The target was a putative chorismate mutase, a member of the enzyme family that converts chorismate to prephenate on the way to aromatic amino acids. The site was a mostly helical surface, where a few hydrophobic side chains lay among many charged ones.

Target sequence: MDLADIRREIDQVDDELVNLLEKRMELVSQVVAYKQSSGRAILDRAREQAILDKVAAHVENKQYVETIVDSFADLMRHSREYQNKNLS

The starting binder was an antibody Fv: VH: EVQLVESGAEVKKPGSSVKVSCKASGDGFRYAAISWVRQAPGQGLEWMGGIIPVLGLINYAQKFQGRVTITADESTSTAYMELSSLRSEDTAVYYCARQLNAFVKILNPNLERFVWGQGTTVTVSS VL: QSALTQPASVSGSLGQSVTISCTGSSSDMGDDNIVSWYQQHPGKAPNLMIYDGKRQSGVSNRFSGSKSGNTASLTISGLQAEDEADYYCSSETGNSIYVFGGGTKLTVL

Modelled complex:
Amino acid sequence: MDLADIRREIDQVDDELVNLLEKRMELVSQVVAYKQSSGRAILDRAREQAILDKVAAHVENKQYVETIVDSFADLMRHSREYQNKNLS
Amino acid sequence: EVQLVESGAEVKKPGSSVKVSCKASGDGFRYAAISWVRQAPGQGLEWMGGIIPVLGLINYAQKFQGRVTITADESTSTAYMELSSLRSEDTAVYYCARQLNAFVKILNPNLERFVWGQGTTVTVSS
Amino acid sequence: QSALTQPASVSGSLGQSVTISCTGSSSDMGDDNIVSWYQQHPGKAPNLMIYDGKRQSGVSNRFSGSKSGNTASLTISGLQAEDEADYYCSSETGNSIYVFGGGTKLTVL
Repeated sequence: MDLADIRREIDQVDDELVNLLEKRMELVSQVVAYKQSSGRAILDRAREQAILDKVAAHVENKQYVETIVDSFADLMRHSREYQNKNLS
Repeated sequence: EVQLVESGAEVKKPGSSVKVSCKASGDGFRYAAISWVRQAPGQGLEWMGGIIPVLGLINYAQKFQGRVTITADESTSTAYMELSSLRSEDTAVYYCARQLNAFVKILNPNLERFVWGQGTTVTVSS
Repeated sequence: QSALTQPASVSGSLGQSVTISCTGSSSDMGDDNIVSWYQQHPGKAPNLMIYDGKRQSGVSNRFSGSKSGNTASLTISGLQAEDEADYYCSSETGNSIYVFGGGTKLTVL
């Protein structure tokens, strides 16, 4: 497989990632509505830690685990920033 | 052989600041929860705040909000706690405590998941 | 004023059992909160004994922890002289401590 073929496959994966990220943001928007009525900031902290452990457990090729966990940590950081902007 | 090593004892005047360091050995610092806990002479344990570097999460106890700053330097595996506007009642032993995410223990079986530093004595006298 | 309430002191005779309670609000001690127990001898850093009801490595099976409703309990059976210490409960969520009890001094008679 040459570099052009590899890049084409990455592009296809990236299209699916964008779709999943958009679906995820739709759910985050529902969390914003829930937080406006309940104020459960402590639950978010426990959930973010639990997500990292769950992500790590699902990674089969463990040489990728730190990279994938770091990517999810960044994803959650951006989602939290979005939530904070929309709650105030 | 995982250790948390805190900086040495400090004697401070009222109104000044102190910055205590907490250096972790071993892998996994960025995935840890680092808490700062103090204990005044003859008193109980008091949580001051904490940081989770990988998540960019920093929390402070309400009592210390505005006077405490907690930071982490992942390149040196070191957390810092700075307490400003010191008063005599801030005289205490200051501990750091580290709790790793479960997956880090799996990747590094020799790491202790729950570790406390030796404590840093800060004396504030006028 | 600690958010978690412990008795100031408890005592027991050698070989007997004692129980130390730790009570808080549902927000501090509810189903989502993990309770830990620490032992502290004079001049030493606290030592984690029980995490979420589980004994830590090297901790005697004489120590056990439980939680029911908003109350956690540390039970020490077969009391020995070395058990004389201060004991603290803590509550956490998200793998981070955020509150301690006021502490209990255990005296072994």

All structures and binding outcomes described here came from computation, and none was measured in the lab. Binder residues carry H: for the heavy chain or L: for the light chain, while target residues have no prefix. Numbering runs sequentially along each chain, without an antibody scheme.

In the starting model, CDR-H1 met the target at V69 and D70, CDR-H2 lay across a stretch that included R45, Q49 and R80, and CDR-H3 reached D53, A56, V65 and V69. Each mutant was built on the current lead, the best design up to that point, and compared with it.

The double swap H:F103R + H:L107M was predicted to bind much more weakly than the starting design. In CDR-H3, H:F103 had rested against A56 and V69, and H:L107 against V65. The mutant had no reliable pose. A charged arginine is a plausible misfit on such a nonpolar patch, although the methionine may have shared the blame.

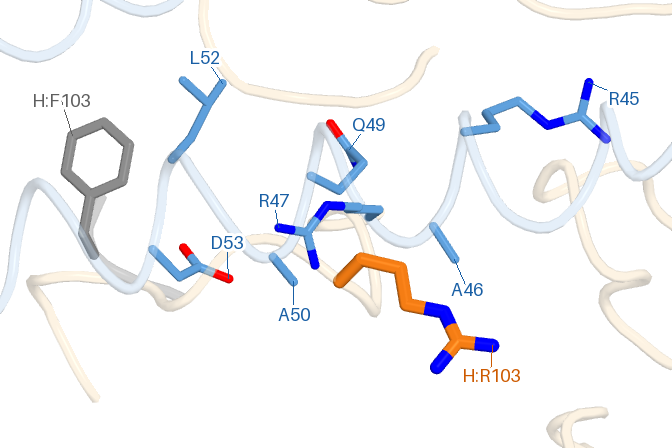
H:F103R laid onto the earlier design's pose near Q49, L52 and D53, with the old side chain in gray, the new one in orange and target residues in blue. In every panel, a dashed line is a polar contact in that particular model; only those that persist from model to model count as bonds in the text.

H:I52L, in CDR-H2, underperformed in silico. The isoleucine had packed against Q49, and with leucine the binder could not be placed with confidence. The two side chains are equal in size and similarly hydrophobic, so the result suggested that shape mattered: isoleucine branches right next to the backbone, leucine one carbon further out.

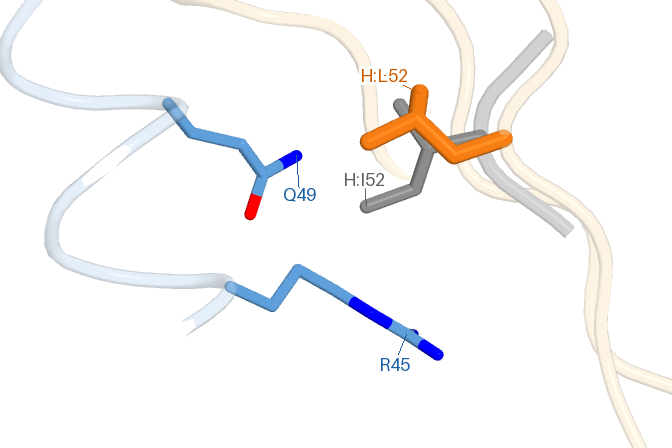
H:I52L with target residues R45 and Q49.

With H:L57W, predicted binding stayed about the same. The CDR-H2 leucine had lain against R45 and R80. Tryptophan kept those neighbours, extended to D44 and E48, and donated a hydrogen bond to E48. There was evidently room for a big ring, but the wider contact brought no clear benefit, and the swap was not kept.

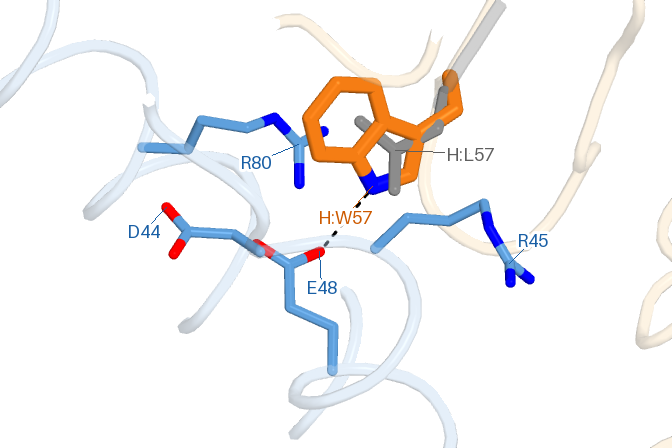
H:L57W among D44, R45, E48 and R80.

L:T93Q also made little difference in silico. This CDR-L3 threonine had no persistent contact with the target, and the longer glutamine only grazed L43, A46 and Q49. Extra reach without a firm partner seemed to be worth little, and threonine stayed.

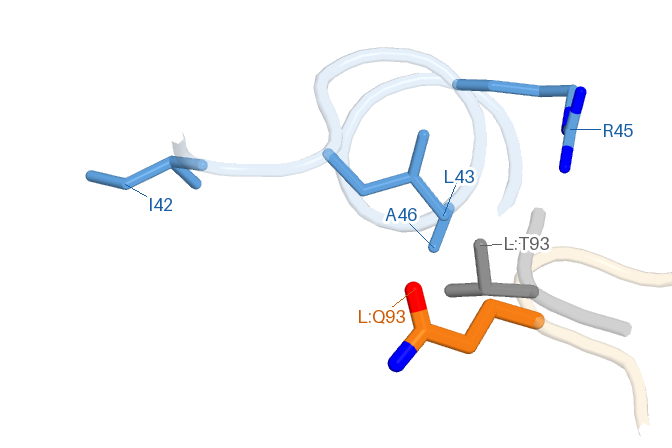
L:T93Q beside I42, L43, R45 and A46.

The modelled interface deteriorated with H:F103Y. Where phenylalanine had covered A56 and V69, the tyrosine mutant gave no dependable binding geometry. Tyrosine adds only a hydroxyl, but that group needs space and a hydrogen-bond partner, which this nonpolar patch may not have offered.

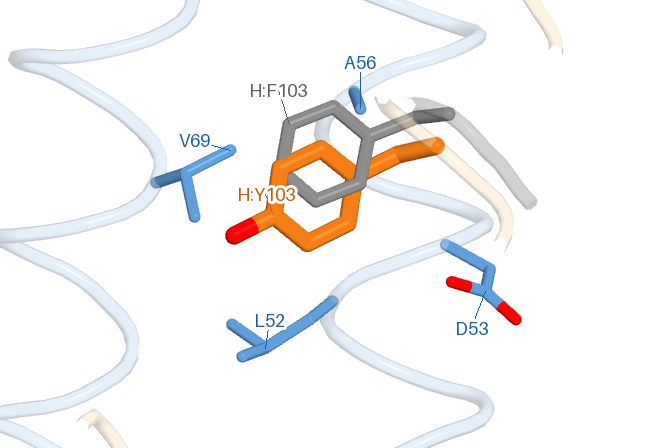
H:F103Y with L52, D53, A56 and V69.

H:L55N was predicted to impair binding severely. This CDR-H2 leucine had nestled among E48, Q49, L52 and A73, while its backbone hydrogen-bonded to R80. No convincing pose emerged with asparagine. Its polar amide was probably a poor substitute for a hydrocarbon against L52 and A73.

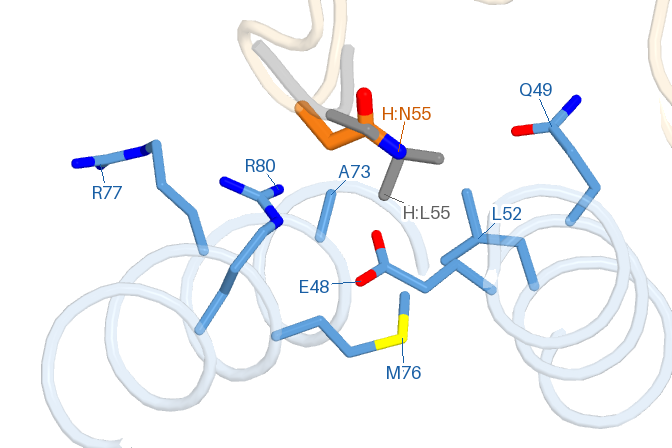
H:L55N surrounded by E48, Q49, L52, A73 and R80.

L:I97W was predicted to bind much more tightly. The CDR-L3 isoleucine had made no lasting contact, whereas tryptophan packed against R45. Elsewhere, H:F103 picked up a contact with V65. A broad, electron-rich indole makes a good partner for arginine's flat, positive end, which may explain the gain. This mutant became the current lead.

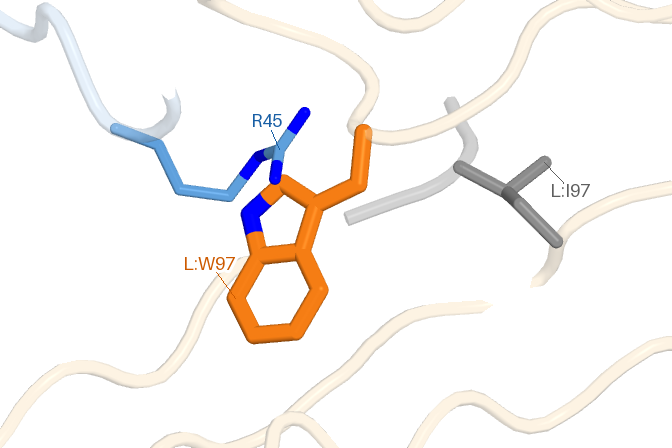
L:I97W next to R45, with the old binder laid onto the new pose.

Against that lead, H:Y31K underperformed badly in silico. The CDR-H1 tyrosine had spread over E66, V69 and D70 and hydrogen-bonded to D70, while the lysine mutant lacked a trustworthy pose. A positive charge might look attractive beside acidic residues, but it apparently could not make up for the lost ring and hydroxyl.

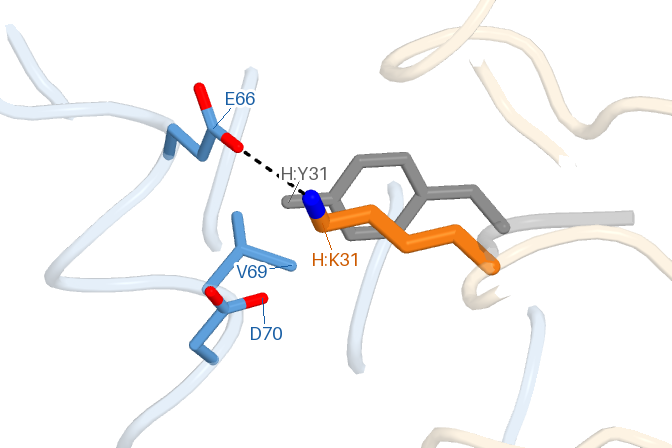
H:Y31K with E66, V69 and D70.

H:G28K, in the same loop, improved the modelled interface. Glycine had had no stable contact, and lysine reached out to form a salt bridge with E66. Packing shifted elsewhere too: H:F103 gained L52 and lost V65, H:Y31 eased off V69, and H:N101 eased off D53. The likely advantage was that a complementary charge arrived without displacing a useful side chain. The swap joined L:I97W in the current lead.

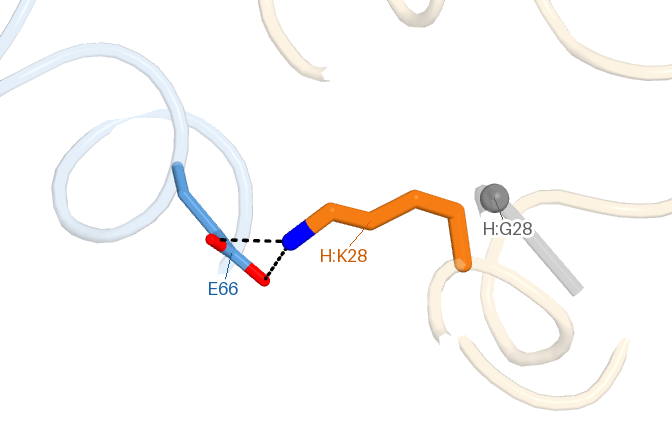
H:G28K and target residue E66.

The CDR-H2 pair H:G56S + H:L57I outperformed the current lead in silico. Serine, like the glycine before it, merely brushed R77 and R80. Isoleucine kept leucine's contacts with R45 and R80 and added the nonpolar loop residue L43. H:N101 also settled back against D53, and L:E92 packed against R45. The local contacts hinted at a better fit for isoleucine, but neither swap was tested alone, so the credit could not be divided. Both were carried forward.

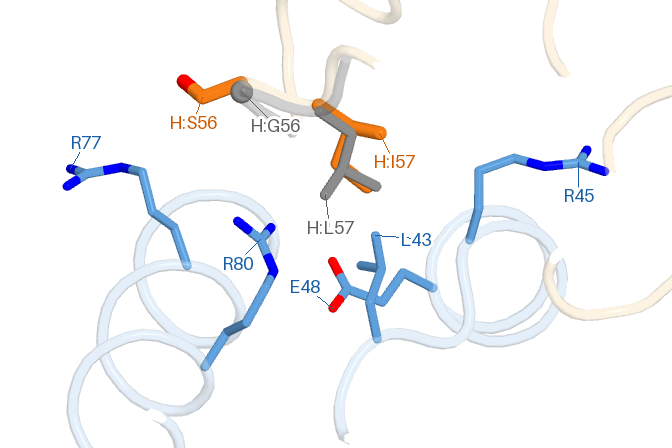
H:G56S + H:L57I with L43, R45, E48, R77 and R80.

L:N95D left predicted binding essentially unchanged. The CDR-L3 asparagine had skimmed A41 and L43, and aspartate made equally faint contact with I42. The position was probably too peripheral for the new charge to matter, and the lead kept its asparagine.

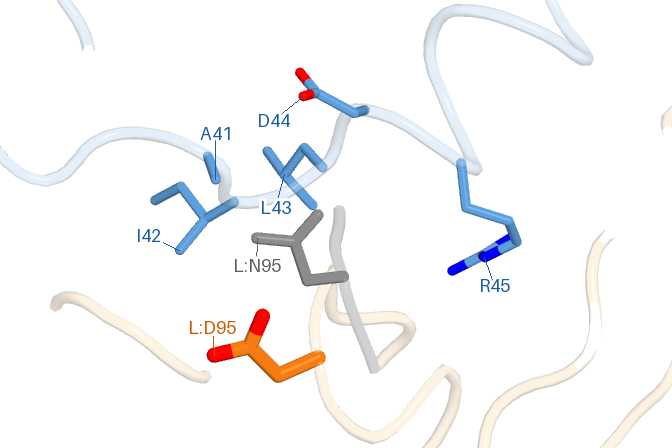
L:N95D alongside the target stretch from A41 to R45.

The modelled interface deteriorated sharply with H:I52L + H:F103M. In the lead, H:I52 touched R45 and Q49, but leucine held only Q49. Methionine preserved phenylalanine's packing on L52 and D53 and its backbone hydrogen bond to D53, yet let go of A56, V65 and V69. H:N101 also lost its hydrogen bonds to Q49 and D53, and new packing by H:V54, H:A102 and H:I106 did not compensate. A flexible chain seemed unable to cover the patch as the ring had, though H:I52L had been unfavorable alone and probably contributed.

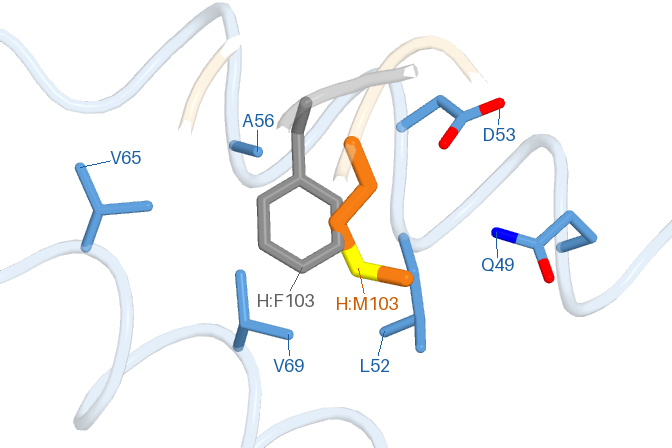
H:F103M with L52, D53, A56, V65 and V69.

L:E92Q performed on a par with the current lead in silico. The CDR-L3 glutamate had packed against R45 and formed a salt bridge with it, while glutamine made no consistent contact. That bridge apparently added little, perhaps because exposed charges are already well satisfied by water. Glutamate was retained.

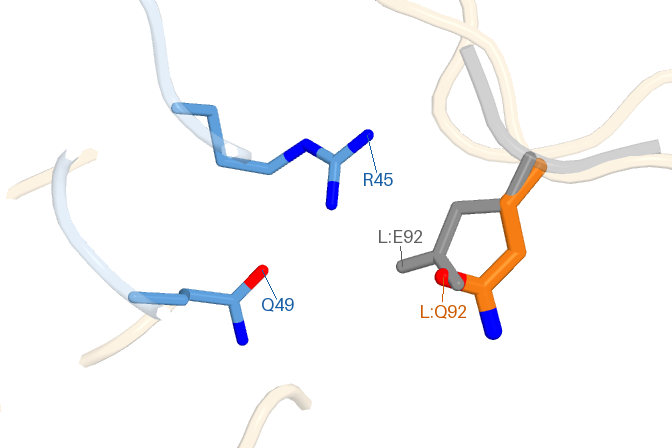
L:E92Q near R45 and Q49.

At the same position, L:E92R was predicted to bind far more weakly. The salt bridge to R45 disappeared, and the arginine lay against A46 instead. Since glutamine had given up the same bridge at no clear cost, the likelier problem was the arrival of a bulky positive group beside the positive R45.

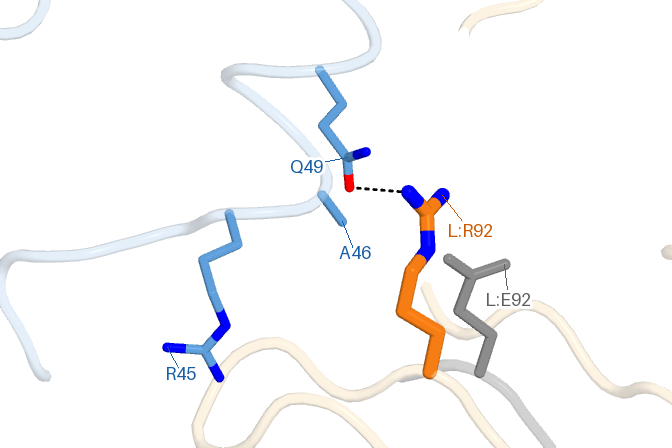
L:E92R with R45, A46 and Q49.

H:Y31F + H:N59D was predicted to impair binding. Phenylalanine maintained the ring's contacts with E66, V69 and D70 but had no hydroxyl to bond with D70. In CDR-H2, both H:N59 and its aspartate replacement made only glancing contact with L43 and R45. The missing hydrogen bond was the most visible explanation, although an effect of the added charge could not be excluded.

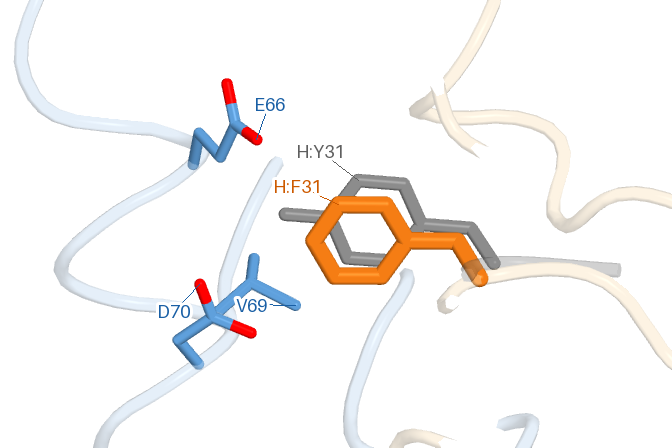
H:Y31F beside E66, V69 and D70.

Predicted binding held about level with H:K28H. Histidine gave up the salt bridge and scarcely reached E66, and H:N101 lost its packing against D53. This tempered the reading of H:G28K: some of that gain may have come from replacing a flexible glycine, rather than from the charge pair itself. Lysine stayed in the lead.

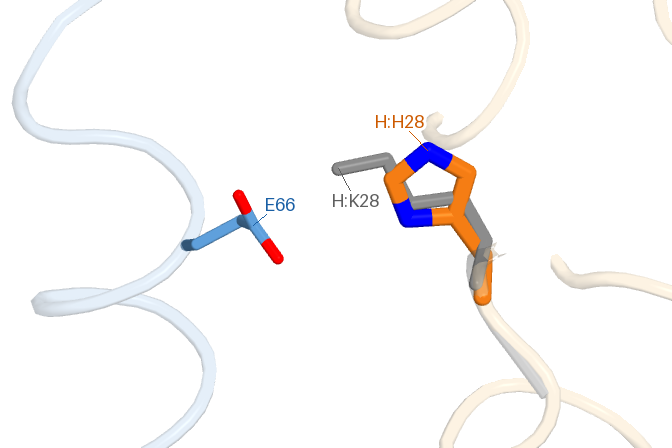
H:K28H and target residue E66.

The combination H:I52L + H:N101L underperformed in silico. The leucine replacing H:I52 lost R45 and only grazed Q49. In CDR-H3, H:N101 had hydrogen-bonded to D53 and to the backbone of Q49, whereas leucine there could only lean on Q49 and L52. H:L55 also slipped off Q49, and H:F103 off L52. Trading hydrogen bonds for nonpolar contact may have hurt, but H:I52L alone could have accounted for the decline.

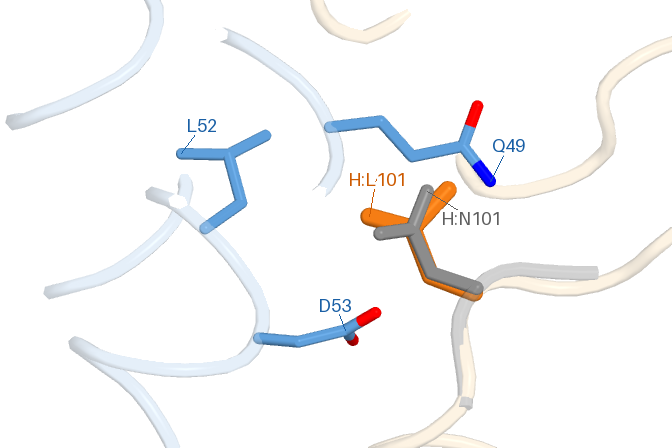
H:N101L with Q49, L52 and D53.

H:I106E neither improved nor worsened the modelled interface appreciably. The CDR-H3 isoleucine had rested on K62, and glutamate formed no enduring contact despite that lysine's opposite charge. L:E92 also stopped packing against R45. Neither lost contact appeared to carry much weight, and the swap was not adopted.

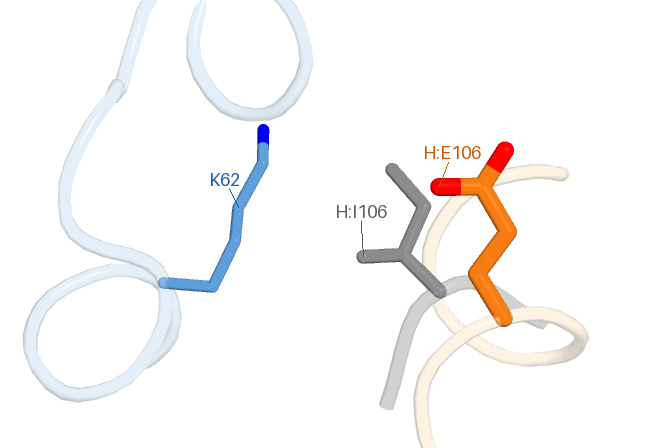
H:I106E and target residue K62.

The best design of the series combined L:I97W + H:G28K + H:G56S + H:L57I. It was predicted to bind much more tightly than the starting design, and its interface was modelled with confidence.

Its sequence: VH: EVQLVESGAEVKKPGSSVKVSCKASGDKFRYAAISWVRQAPGQGLEWMGGIIPVLSIINYAQKFQGRVTITADESTSTAYMELSSLRSEDTAVYYCARQLNAFVKILNPNLERFVWGQGTTVTVSS VL: QSALTQPASVSGSLGQSVTISCTGSSSDMGDDNIVSWYQQHPGKAPNLMIYDGKRQSGVSNRFSGSKSGNTASLTISGLQAEDEADYYCSSETGNSWYVFGGGTKLTVL

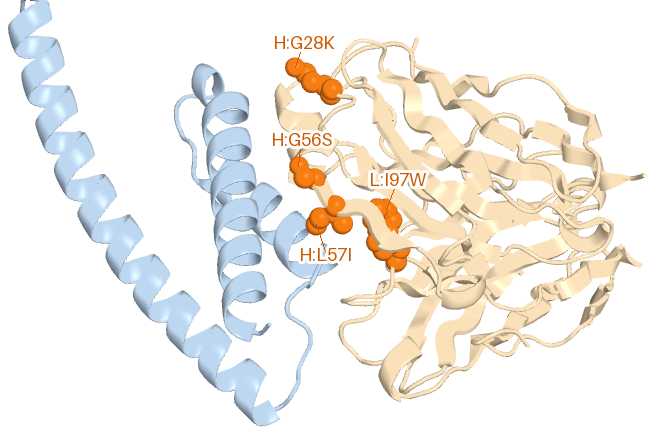
The whole final complex, with the target in pale blue, the binder in pale orange and the side chains that differ from the start as orange spheres.

Taken together, the predictions favored a hydrophobic centre supplied by the heavy chain. That meant phenylalanine at H:103 over L52, A56, V65 and V69, leucine at H:55 against L52 and A73, and isoleucine at H:52 against R45 and Q49. They also favored aromatic rings on either side: tryptophan at L:97 against R45, the largest single gain, and tyrosine at H:31, which both packed and hydrogen-bonded at D70. The best model also had H:R30 paired with D70 and H:N101 bonded to D53, though neither was probed alone.

Around the edge, the predictions were more permissive. Lysine or histidine served at H:28 near E66, glutamate or glutamine served at L:92, and serine at H:56 with isoleucine at H:57 was favored as a pair. L:95 and H:106 each tolerated an acidic side chain. What the predictions argued against was added polarity at H:55 or H:103, leucine at H:52, lysine in place of the ring at H:31, and arginine at L:92 next to the target's R45.